Mutating a nanobody against bacterial acyl carrier protein

The target is a bacterial acyl carrier protein, a small, acidic, helical protein. Its site is a mostly helical surface where hydrophobic side chains lie among charged ones, and the binder is a 125-residue nanobody.

Target sequence: MDRNDVSSTVFECLAAVLEIDASTISESQRFAEDLDADSIALVEFVFDLEEQFRKSAGDFAVNDDDLAELKTVGSVVDYVHAALSK

Starting nanobody: QVQLVESGGGLVQTGGSLRLSCAASGRTFDIYAMGWFRQAPGKEREFVSSILRFSPEPFYANSVKGRFTISRDNAKNTVYLQMNSLKAEDTAVYYCAAISAYYDSGGRRSPEYYWGQGTQVTVSS

Here is the predicted structure of the unmutated complex.
């Protein structure tokens, strides 16, 4: 998947979890400070991403040690894109 | 299975403090986040505070920022809510919540949600 396809999927998953319009999301936004995403919503979002990207890529998961380091929407897009490029 | 047990609720005067505890037991290794929600009579349940198990950065509802502090003790699988400067509008049943992973045979995970039975906090003038 190219990065634009990854970004589109990430934005749609995040929009669904937060119940917001995907068009309002940008990669520079921080989950806590800019999107008011609580910790439970973030875990739900990551698990939904894993389900969506497994449909496209087969075997995909976010490493538990990496979960706490993903602070912005763009960091998640980069993380997924890098993982799918291996 | 995960079980959540809240404690520390009670009656307190306006301006007072309480400390809530939520102890998790069972398959606690799979818990990824814990937090607090509250429900006042006649109102919908609302978010109060939460924390990722592996991150020090807590989340707060705007209505409690600066007055409430969430913390965790990973060795005890317990989260705490220190509530200071309590107001009448903080009167509610406080529920502990957790999200954990369910793993299927292929190692794929999906969310599972757990709730405690609640502890009453009453703030009187």
């Amino acid at each position: 998947m190219d990065r634009n396809d990854v970004s589109s999927t990430v934005f749609e998953c995040l929009a669904a979890v937060l119940e917001i319009d995907a068009s309002t999301i940008s990669e520079s936004q921080r989950f806590a400070e800019d999107l008011d995403a609580d910790s439970i919503a973030l875990v739900e979002f990551v698990f939904d991403l894993e389900e969506q990207f497994r449909k496209s890529a087969g075997d995909f998961a976010v490493n538990d040690d990496d979960l706490a380091e993903l602070k912005t929407v763009g960091s998640v897009v980069d993380y997924v894109h890098a993982a799918l490029s291996k | 299975q995960v079980q959540l047990v809240e404690s520390g609720g009670g009656l307190v005067q306006t301006g007072g403090s309480l400390r809530l505890s939520c102890a998790a037991s069972g398959r606690t290794f799979d818990i990824y986040a814990m937090g607090w929600f509250r429900q006042a009579p006649g109102k919908e349940r609302e978010f109060v505070s939460s924390i990722l198990r592996f991150s020090p950065e807590p989340f707060y509802a705007n209505s409690v920022k600066g007055r409430f502090t969430i913390s965790r003790d990973n060795a005890k699988n317990t989260v705490y809510l220190q509530m200071n400067s309590l107001k009448a509008e903080d009167t509610a049943v406080y529920y502990c919540a957790a999200i954990s992973a369910y793993y299927d045979s292929g190692g794929r995970r999906s969310p599972e949600y757990y709730w405690g039975q609640g502890t009453q906090v009453t703030v009187s003038s």

Numbering runs sequentially along each chain and follows no antibody scheme. The site includes target Asp38 and Ser39, a hydrophobic strip of Ile40, Val43 and Phe47, the acids Glu44, Glu50 and Asp64, and the bases Arg54 and Lys71. Each round mutates the running best, initially the starting nanobody. Every structure and outcome here is a model prediction, with no experiment behind it.

Round 1. Glycine 35 to aspartate in CDR1, when placed in the running best, leaves predicted binding about where it was. Gly35 only grazes target Ile40, whereas Asp35 hydrogen-bonds to target Ser39. The pose shifts: among other changes, binder Leu52 gains contact with target Leu42, while binder Tyr32 loses its hold on target Asp64. Gains and losses may cancel, and the mutation is not kept.

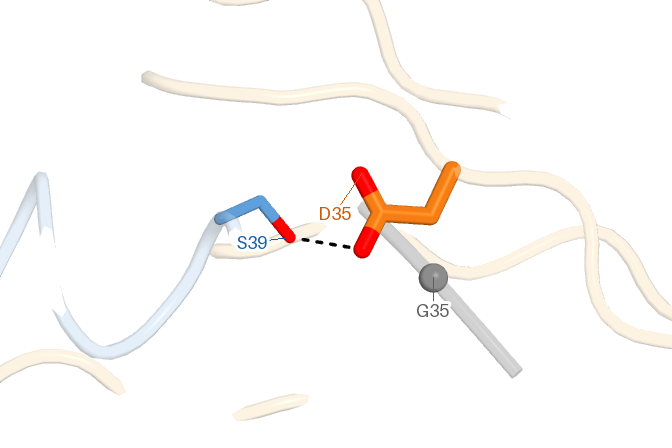
Glycine 35 to aspartate beside target Ser39, with the old side chain gray, the new one orange and target residues blue. Dashes in these pictures mark polar contacts in a single prediction; a bond that most other predictions lack is treated as absent in the text.

Round 2. With tyrosine 32 to asparagine in CDR1 and phenylalanine 54 to lysine in CDR2, the binder is predicted to bind less tightly. Tyr32 rests against target Val43, Phe47, Asp64 and Leu67 and hydrogen-bonds to Asp64, while Phe54 brushes target Ala68. The variant has no reliable pose. Lost hydrophobic surface is a plausible cause, though neither mutation is isolated. Both are dropped.

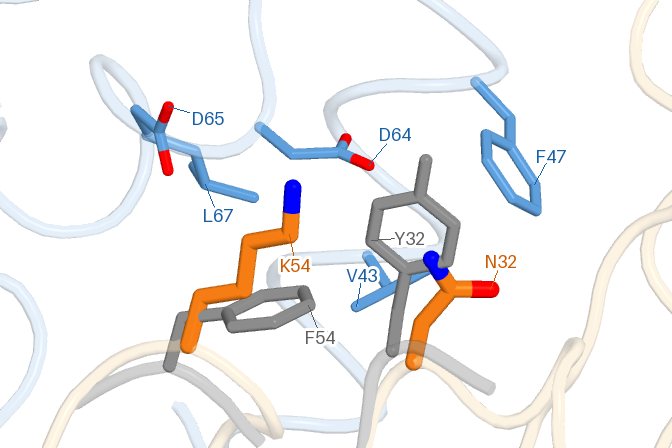
Tyrosine 32 to asparagine and phenylalanine 54 to lysine, with target Val43, Phe47, Asp64, Asp65 and Leu67.

Round 3. For the phenylalanine 54 to methionine variant, the computed strength of binding persists. Light contact with target Ala68 becomes light contact with Asp64, Asp65 and Ala68, suggesting a peripheral position that needs no ring. The running best keeps Phe54.

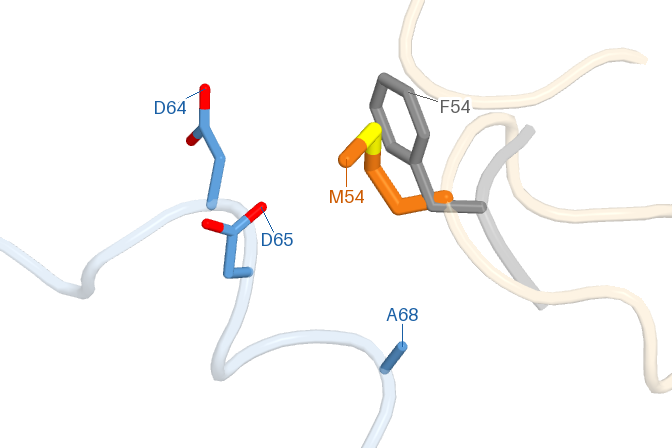
Phenylalanine 54 to methionine, near target Asp64, Asp65 and Ala68.

Round 4. With tyrosine 32 to arginine and tyrosine 103 to histidine in place, the binder is predicted to underperform the running best. Tyr103, in CDR3, has no consistent target contact, and the variant cannot be placed with confidence. Arg32 could in principle pair with target Asp64, but may cover target Val43 and Phe47 less well than tyrosine. Either mutation could be responsible, and neither is kept.

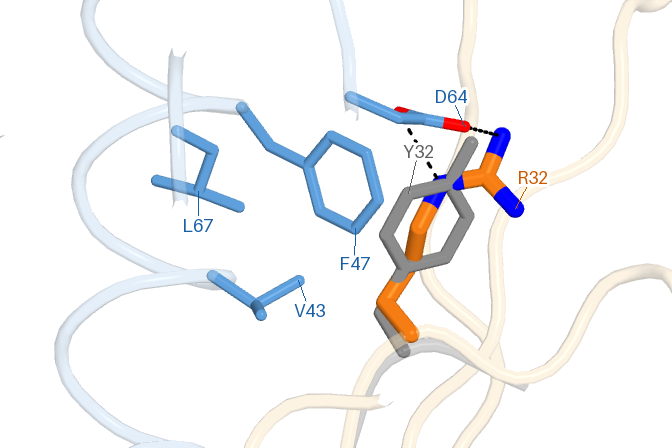
Tyrosine 32 to arginine, with target Val43, Phe47, Asp64 and Leu67.

Round 5. With tyrosine 113 to arginine in CDR3, the model has the target engaged far worse than by the running best. Tyr113 lies against target Ile40 and Glu44 and hydrogen-bonds to the latter. Arginine yields no dependable pose despite complementing the acid's charge, so the ring's fit probably matters. Tyr113 stays.

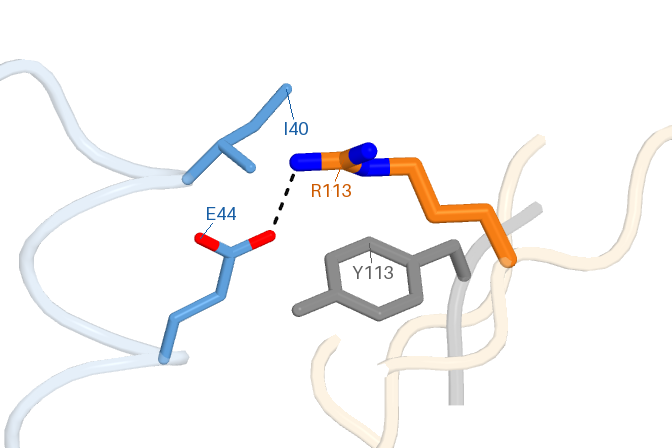
Tyrosine 113 to arginine, beside target Ile40 and Glu44.

Round 6. The serine 50 to tyrosine variant is a far weaker predicted binder than the running best. Ser50, in CDR2, hydrogen-bonds to both the backbone and side chain of target Ser39. No convincing complex emerges with tyrosine, which is probably too bulky for such a close approach. Ser50 stays.

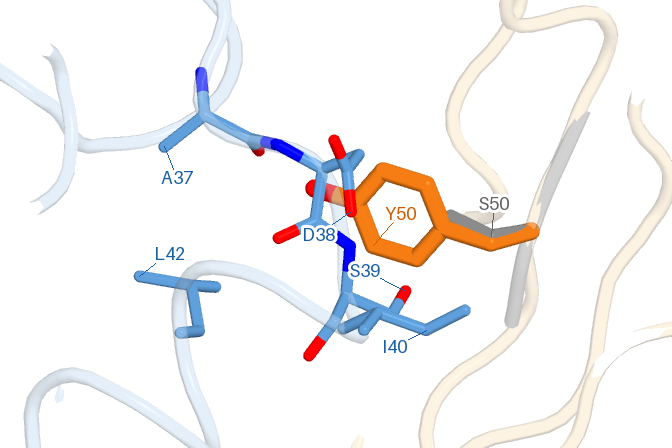
Serine 50 to tyrosine, laid onto the earlier design's pose, with target Ala37, Asp38, Ser39, Ile40 and Leu42.

Round 7. Phenylalanine 59 to valine in CDR2, when placed in the running best, favorably shifts predicted binding. Phe59 spreads across target Ala32, Ala37, Asp38, Ser39 and Leu42. Valine reaches only Ala32, but binder Ser50 now packs against target Ser39 as well as hydrogen-bonding to it. The smaller side chain may let this region seat more comfortably. Val59 is carried forward.

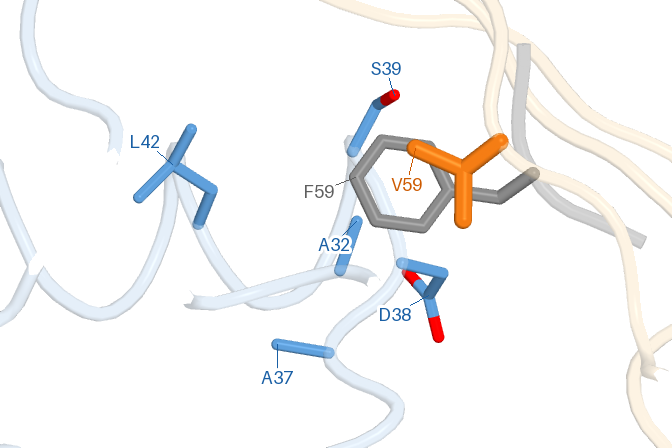
Phenylalanine 59 to valine, with target Ala32, Ala37, Asp38, Ser39 and Leu42.

Round 8. With proline 56 to aspartate in CDR2, the binder is expected to bind more tightly. Neither residue makes lasting contact with the target, so the contacts do not explain the gain. An effect on loop shape is possible. Asp56 joins Val59 in the running best.

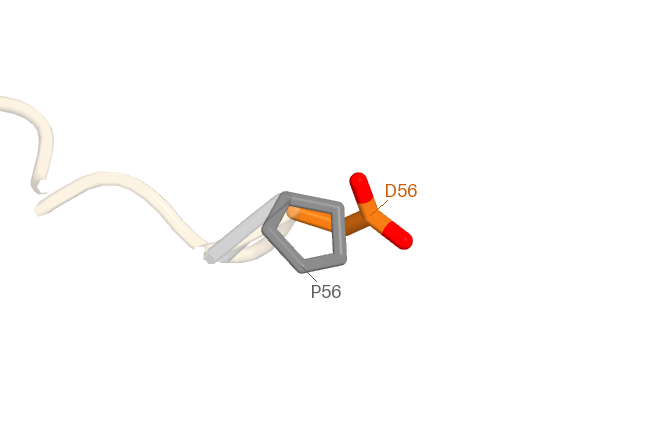
Proline 56 to aspartate, with no target residue near enough to draw.

Round 9. For the variant with phenylalanine 54 to isoleucine and proline 111 to isoleucine, the modelled strength of binding shrinks sharply. In the running best, Phe54 leans on target Asp64, and Pro111 in CDR3 on target Phe47. The variant's pose is uncertain. Losing proline's rigidity may disturb CDR3, but the earlier tolerance of methionine at 54 does not clear branched isoleucine. Both mutations are dropped.

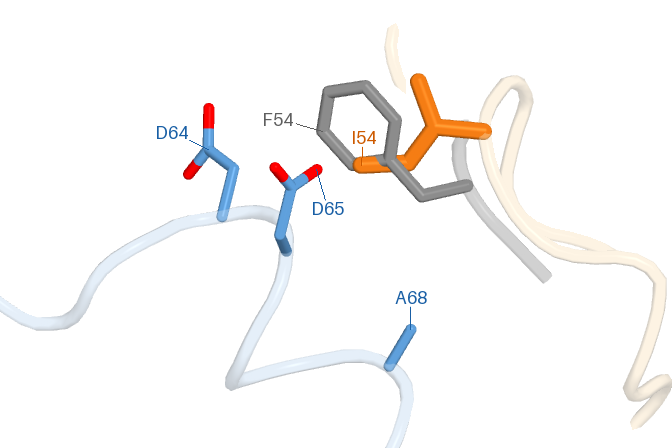
Phenylalanine 54 to isoleucine, near target Asp64, Asp65 and Ala68.

Round 10. With glutamate 57 to lysine in CDR2, the binder is predicted to underperform the running best by a wide margin. Glu57 forms a salt bridge with target Lys71, whereas Lys57 finds no steady partner. Although the target is acidic overall, this spot likely calls for a negative charge on the binder. Glu57 stays.

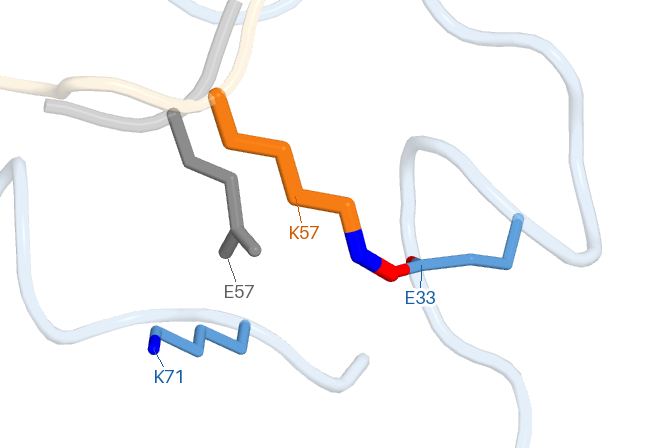
Glutamate 57 to lysine, with target Glu33 and Lys71.

Round 11. With arginine 109 to serine and tyrosine 113 to glycine in CDR3, computed engagement of the target is far worse than for the running best. Arg109 lies along target Phe47, forms salt bridges with Glu50 and Asp64, and hydrogen-bonds to the Val62 backbone. The variant has no trustworthy pose. Such small residues presumably replace neither that network nor the Tyr113 ring, though the two effects cannot be separated. Neither is kept.

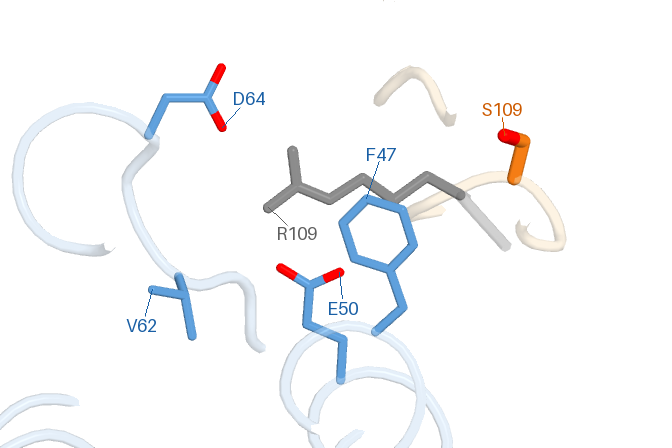
Arginine 109 to serine, laid onto the earlier design's pose, with target Phe47, Glu50, Val62 and Asp64.

Round 12. The variant with tyrosine 32 to leucine and arginine 108 to tyrosine is little different from the running best in predicted binding. Leu32 keeps the packing against target Val43, Phe47 and Asp64 but loses the hydrogen bond. In CDR3, Arg108 sits against the like-charged target Arg54; Tyr108 keeps that contact without the charge and hydrogen-bonds to target Asp59. The mutations may each be neutral or may offset each other. Neither is carried forward.

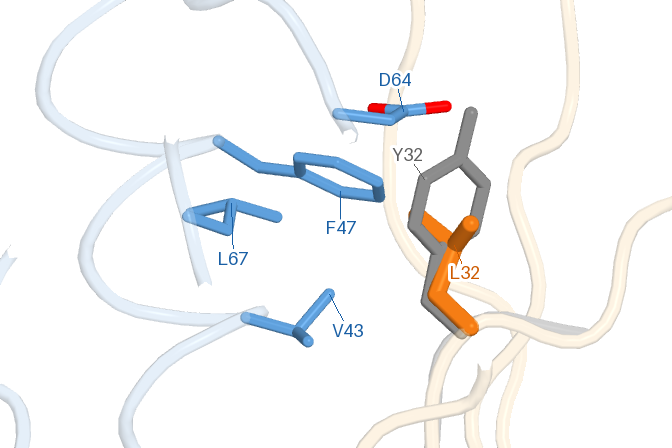
Tyrosine 32 to leucine, with target Val43, Phe47, Asp64 and Leu67.

Round 13. Tyrosine 113 to histidine, when placed in the running best, gives a large unfavorable shift in predicted binding. The variant cannot be positioned reliably. Histidine is aromatic but shorter and more polar, and may be unable to cover target Ile40 while reaching Glu44. Tyr113 stays.

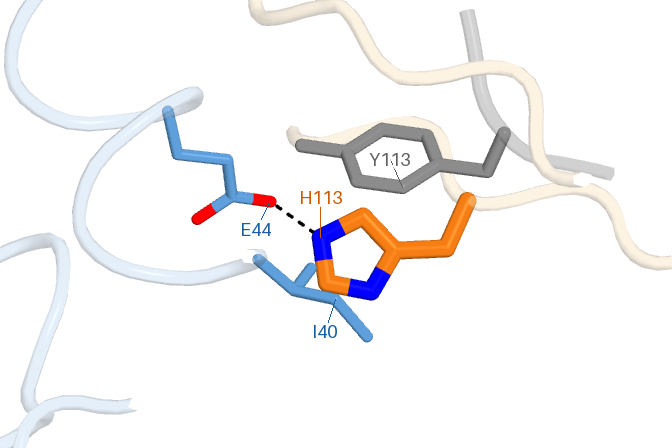
Tyrosine 113 to histidine, beside target Ile40 and Glu44.

Round 14. With serine 50 to threonine, the binder is predicted to bind about as tightly. Threonine preserves the hydrogen bonds and packing with target Ser39 and adds contact with Asp38 and Ile40, to no clear benefit. Set beside round 6, this suggests that the position needs a hydroxyl on a small side chain. Ser50 remains.

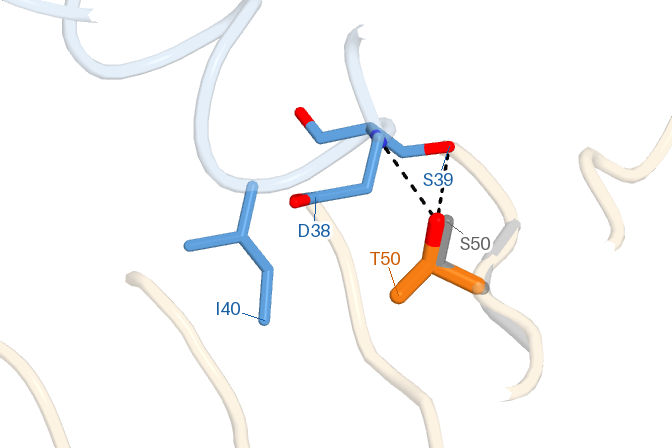
Serine 50 to threonine, with target Asp38, Ser39 and Ile40.

Round 15. For the serine 100 to proline variant, the computed strength of binding shrinks greatly. Ser100, in CDR3, only skims target Phe47, so its contacts hardly explain why the variant lacks a credible pose. Proline may distort the backbone that positions the neighboring binder residues Ile99 and Ala101 against the hydrophobic strip. The mutation is dropped.

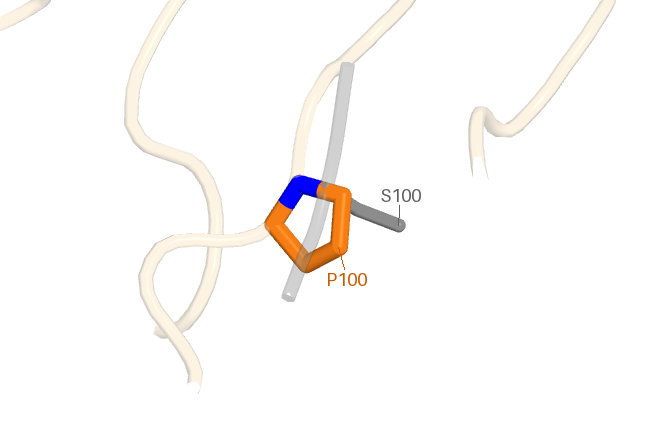
Serine 100 to proline, with no target residue close enough to show.

Round 16. With tyrosine 32 to leucine and isoleucine 99 to leucine in place, the binder is expected to fall far short of the running best. Leu32 again packs without the hydrogen bond to target Asp64. Ile99 contacts target Ile40, Val43 and Glu44, and Leu99 trades Glu44 for Phe47. Side-chain shape at 99 may matter, but Tyr108 could have masked a cost of Leu32 in round 12, so the cause remains open. Neither mutation is kept.

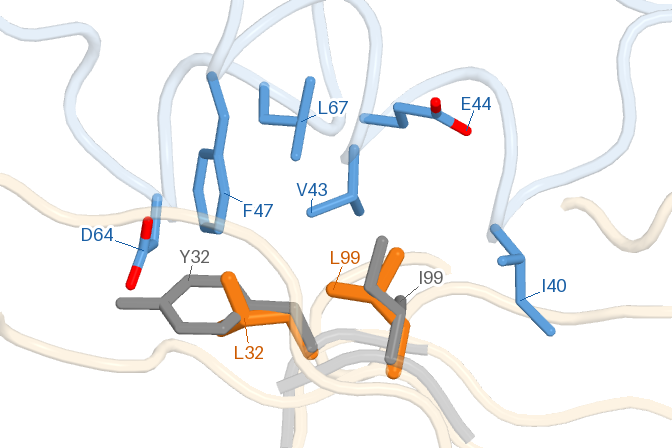
Tyrosine 32 to leucine and isoleucine 99 to leucine, with target Ile40, Val43, Glu44, Phe47, Asp64 and Leu67.

Round 17. With arginine 109 to histidine and tyrosine 113 to asparagine, the target is predicted to be engaged far worse than by the running best. No pose is well supported. Both replacements can hydrogen-bond, but are probably too short to reproduce the links to target Glu50, Asp64 and Glu44. Since mutating Tyr113 alone is already costly, the share due to position 109 is unknown. Both are dropped.

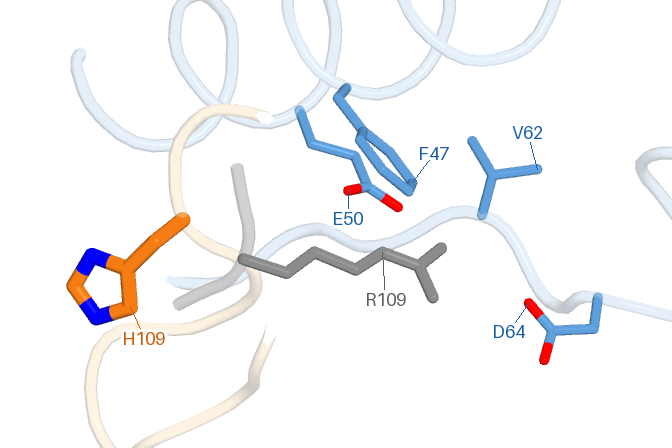
Arginine 109 to histidine, with target Phe47, Glu50, Val62 and Asp64.

Round 18. The variant with valine 59 to phenylalanine and arginine 108 to tyrosine is a weaker predicted binder than the running best. Phe59 regains target Ala37, Asp38 and Leu42, while binder Ser50 loses its packing against target Ser39. Tyr108 touches target Arg54, here without bonding to Asp59. The result mirrors round 7, pointing to bulk at binder position 59 as the likely cost. The running best is unchanged.

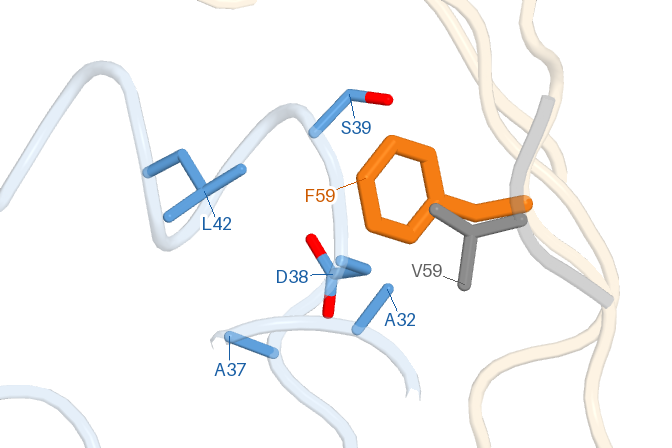
Valine 59 to phenylalanine, with target Ala32, Ala37, Asp38, Ser39 and Leu42.

Round 19. Tyrosine 102 to arginine and arginine 108 to tyrosine, when placed in CDR3 of the running best, favorably shift predicted binding. Tyr108 removes the like-charge pairing with target Arg54, still packs against it, and hydrogen-bonds to target Asp59. Neither residue at 102 holds a steady target contact, though arginine might attract the acidic target from a distance. Neither mutation is tested alone, so the gain belongs to the pair, and both are kept.

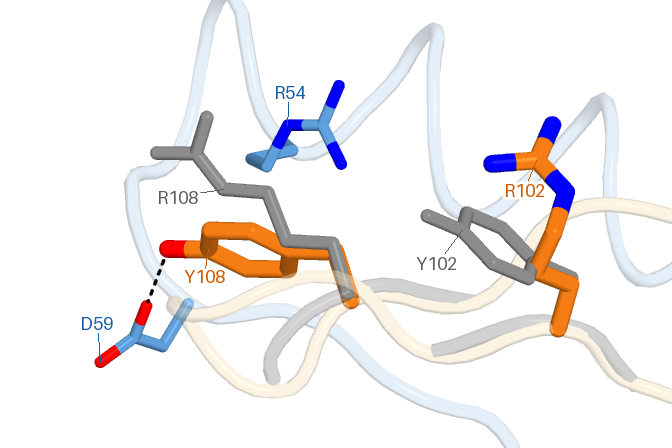
Arginine 108 to tyrosine and tyrosine 102 to arginine, with target Arg54 and Asp59.

The best design overall carries phenylalanine 59 to valine, proline 56 to aspartate, tyrosine 102 to arginine and arginine 108 to tyrosine. Its predicted binding is far better than the starting nanobody's, and its interface is modelled with confidence.

Final nanobody: QVQLVESGGGLVQTGGSLRLSCAASGRTFDIYAMGWFRQAPGKEREFVSSILRFSDEPVYANSVKGRFTISRDNAKNTVYLQMNSLKAEDTAVYYCAAISARYDSGGYRSPEYYWGQGTQVTVSS

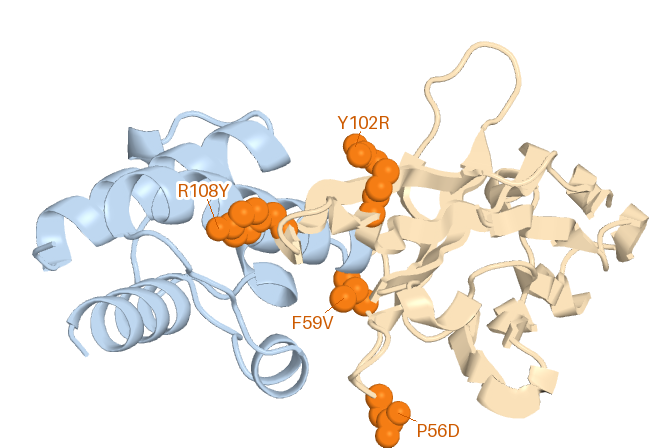
The whole final complex, with the target pale blue, the binder pale orange and side chains that differ from the start as orange spheres.

Against this target, the predictions favor a binder that covers the strip of Ile40, Val43 and Phe47 and pairs with the polar groups around it. Binder Tyr32, Ile99, Ala101, Pro111 and Tyr113 provide the cover. Tyrosine at 113 has the clearest support, since neither arginine nor histidine substitutes for it. The predictions also favor serine or threonine at binder position 50 for target Ser39, an acid at 57 for target Lys71, and compact valine over phenylalanine at 59. Binder Arg109 bridges target Glu50 and Asp64 and looks worth keeping, although it is only mutated alongside Tyr113. Binder Asp56 is favored for reasons the contacts do not show, and Tyr108, facing target Arg54 and Asp59, is favored together with Arg102.

In the binder, the predictions argue against bulk at 50, a positive charge at 57 and proline at 100. More tentatively, from paired mutations, they disfavor asparagine or arginine at 32, leucine at 99 and isoleucine at 111.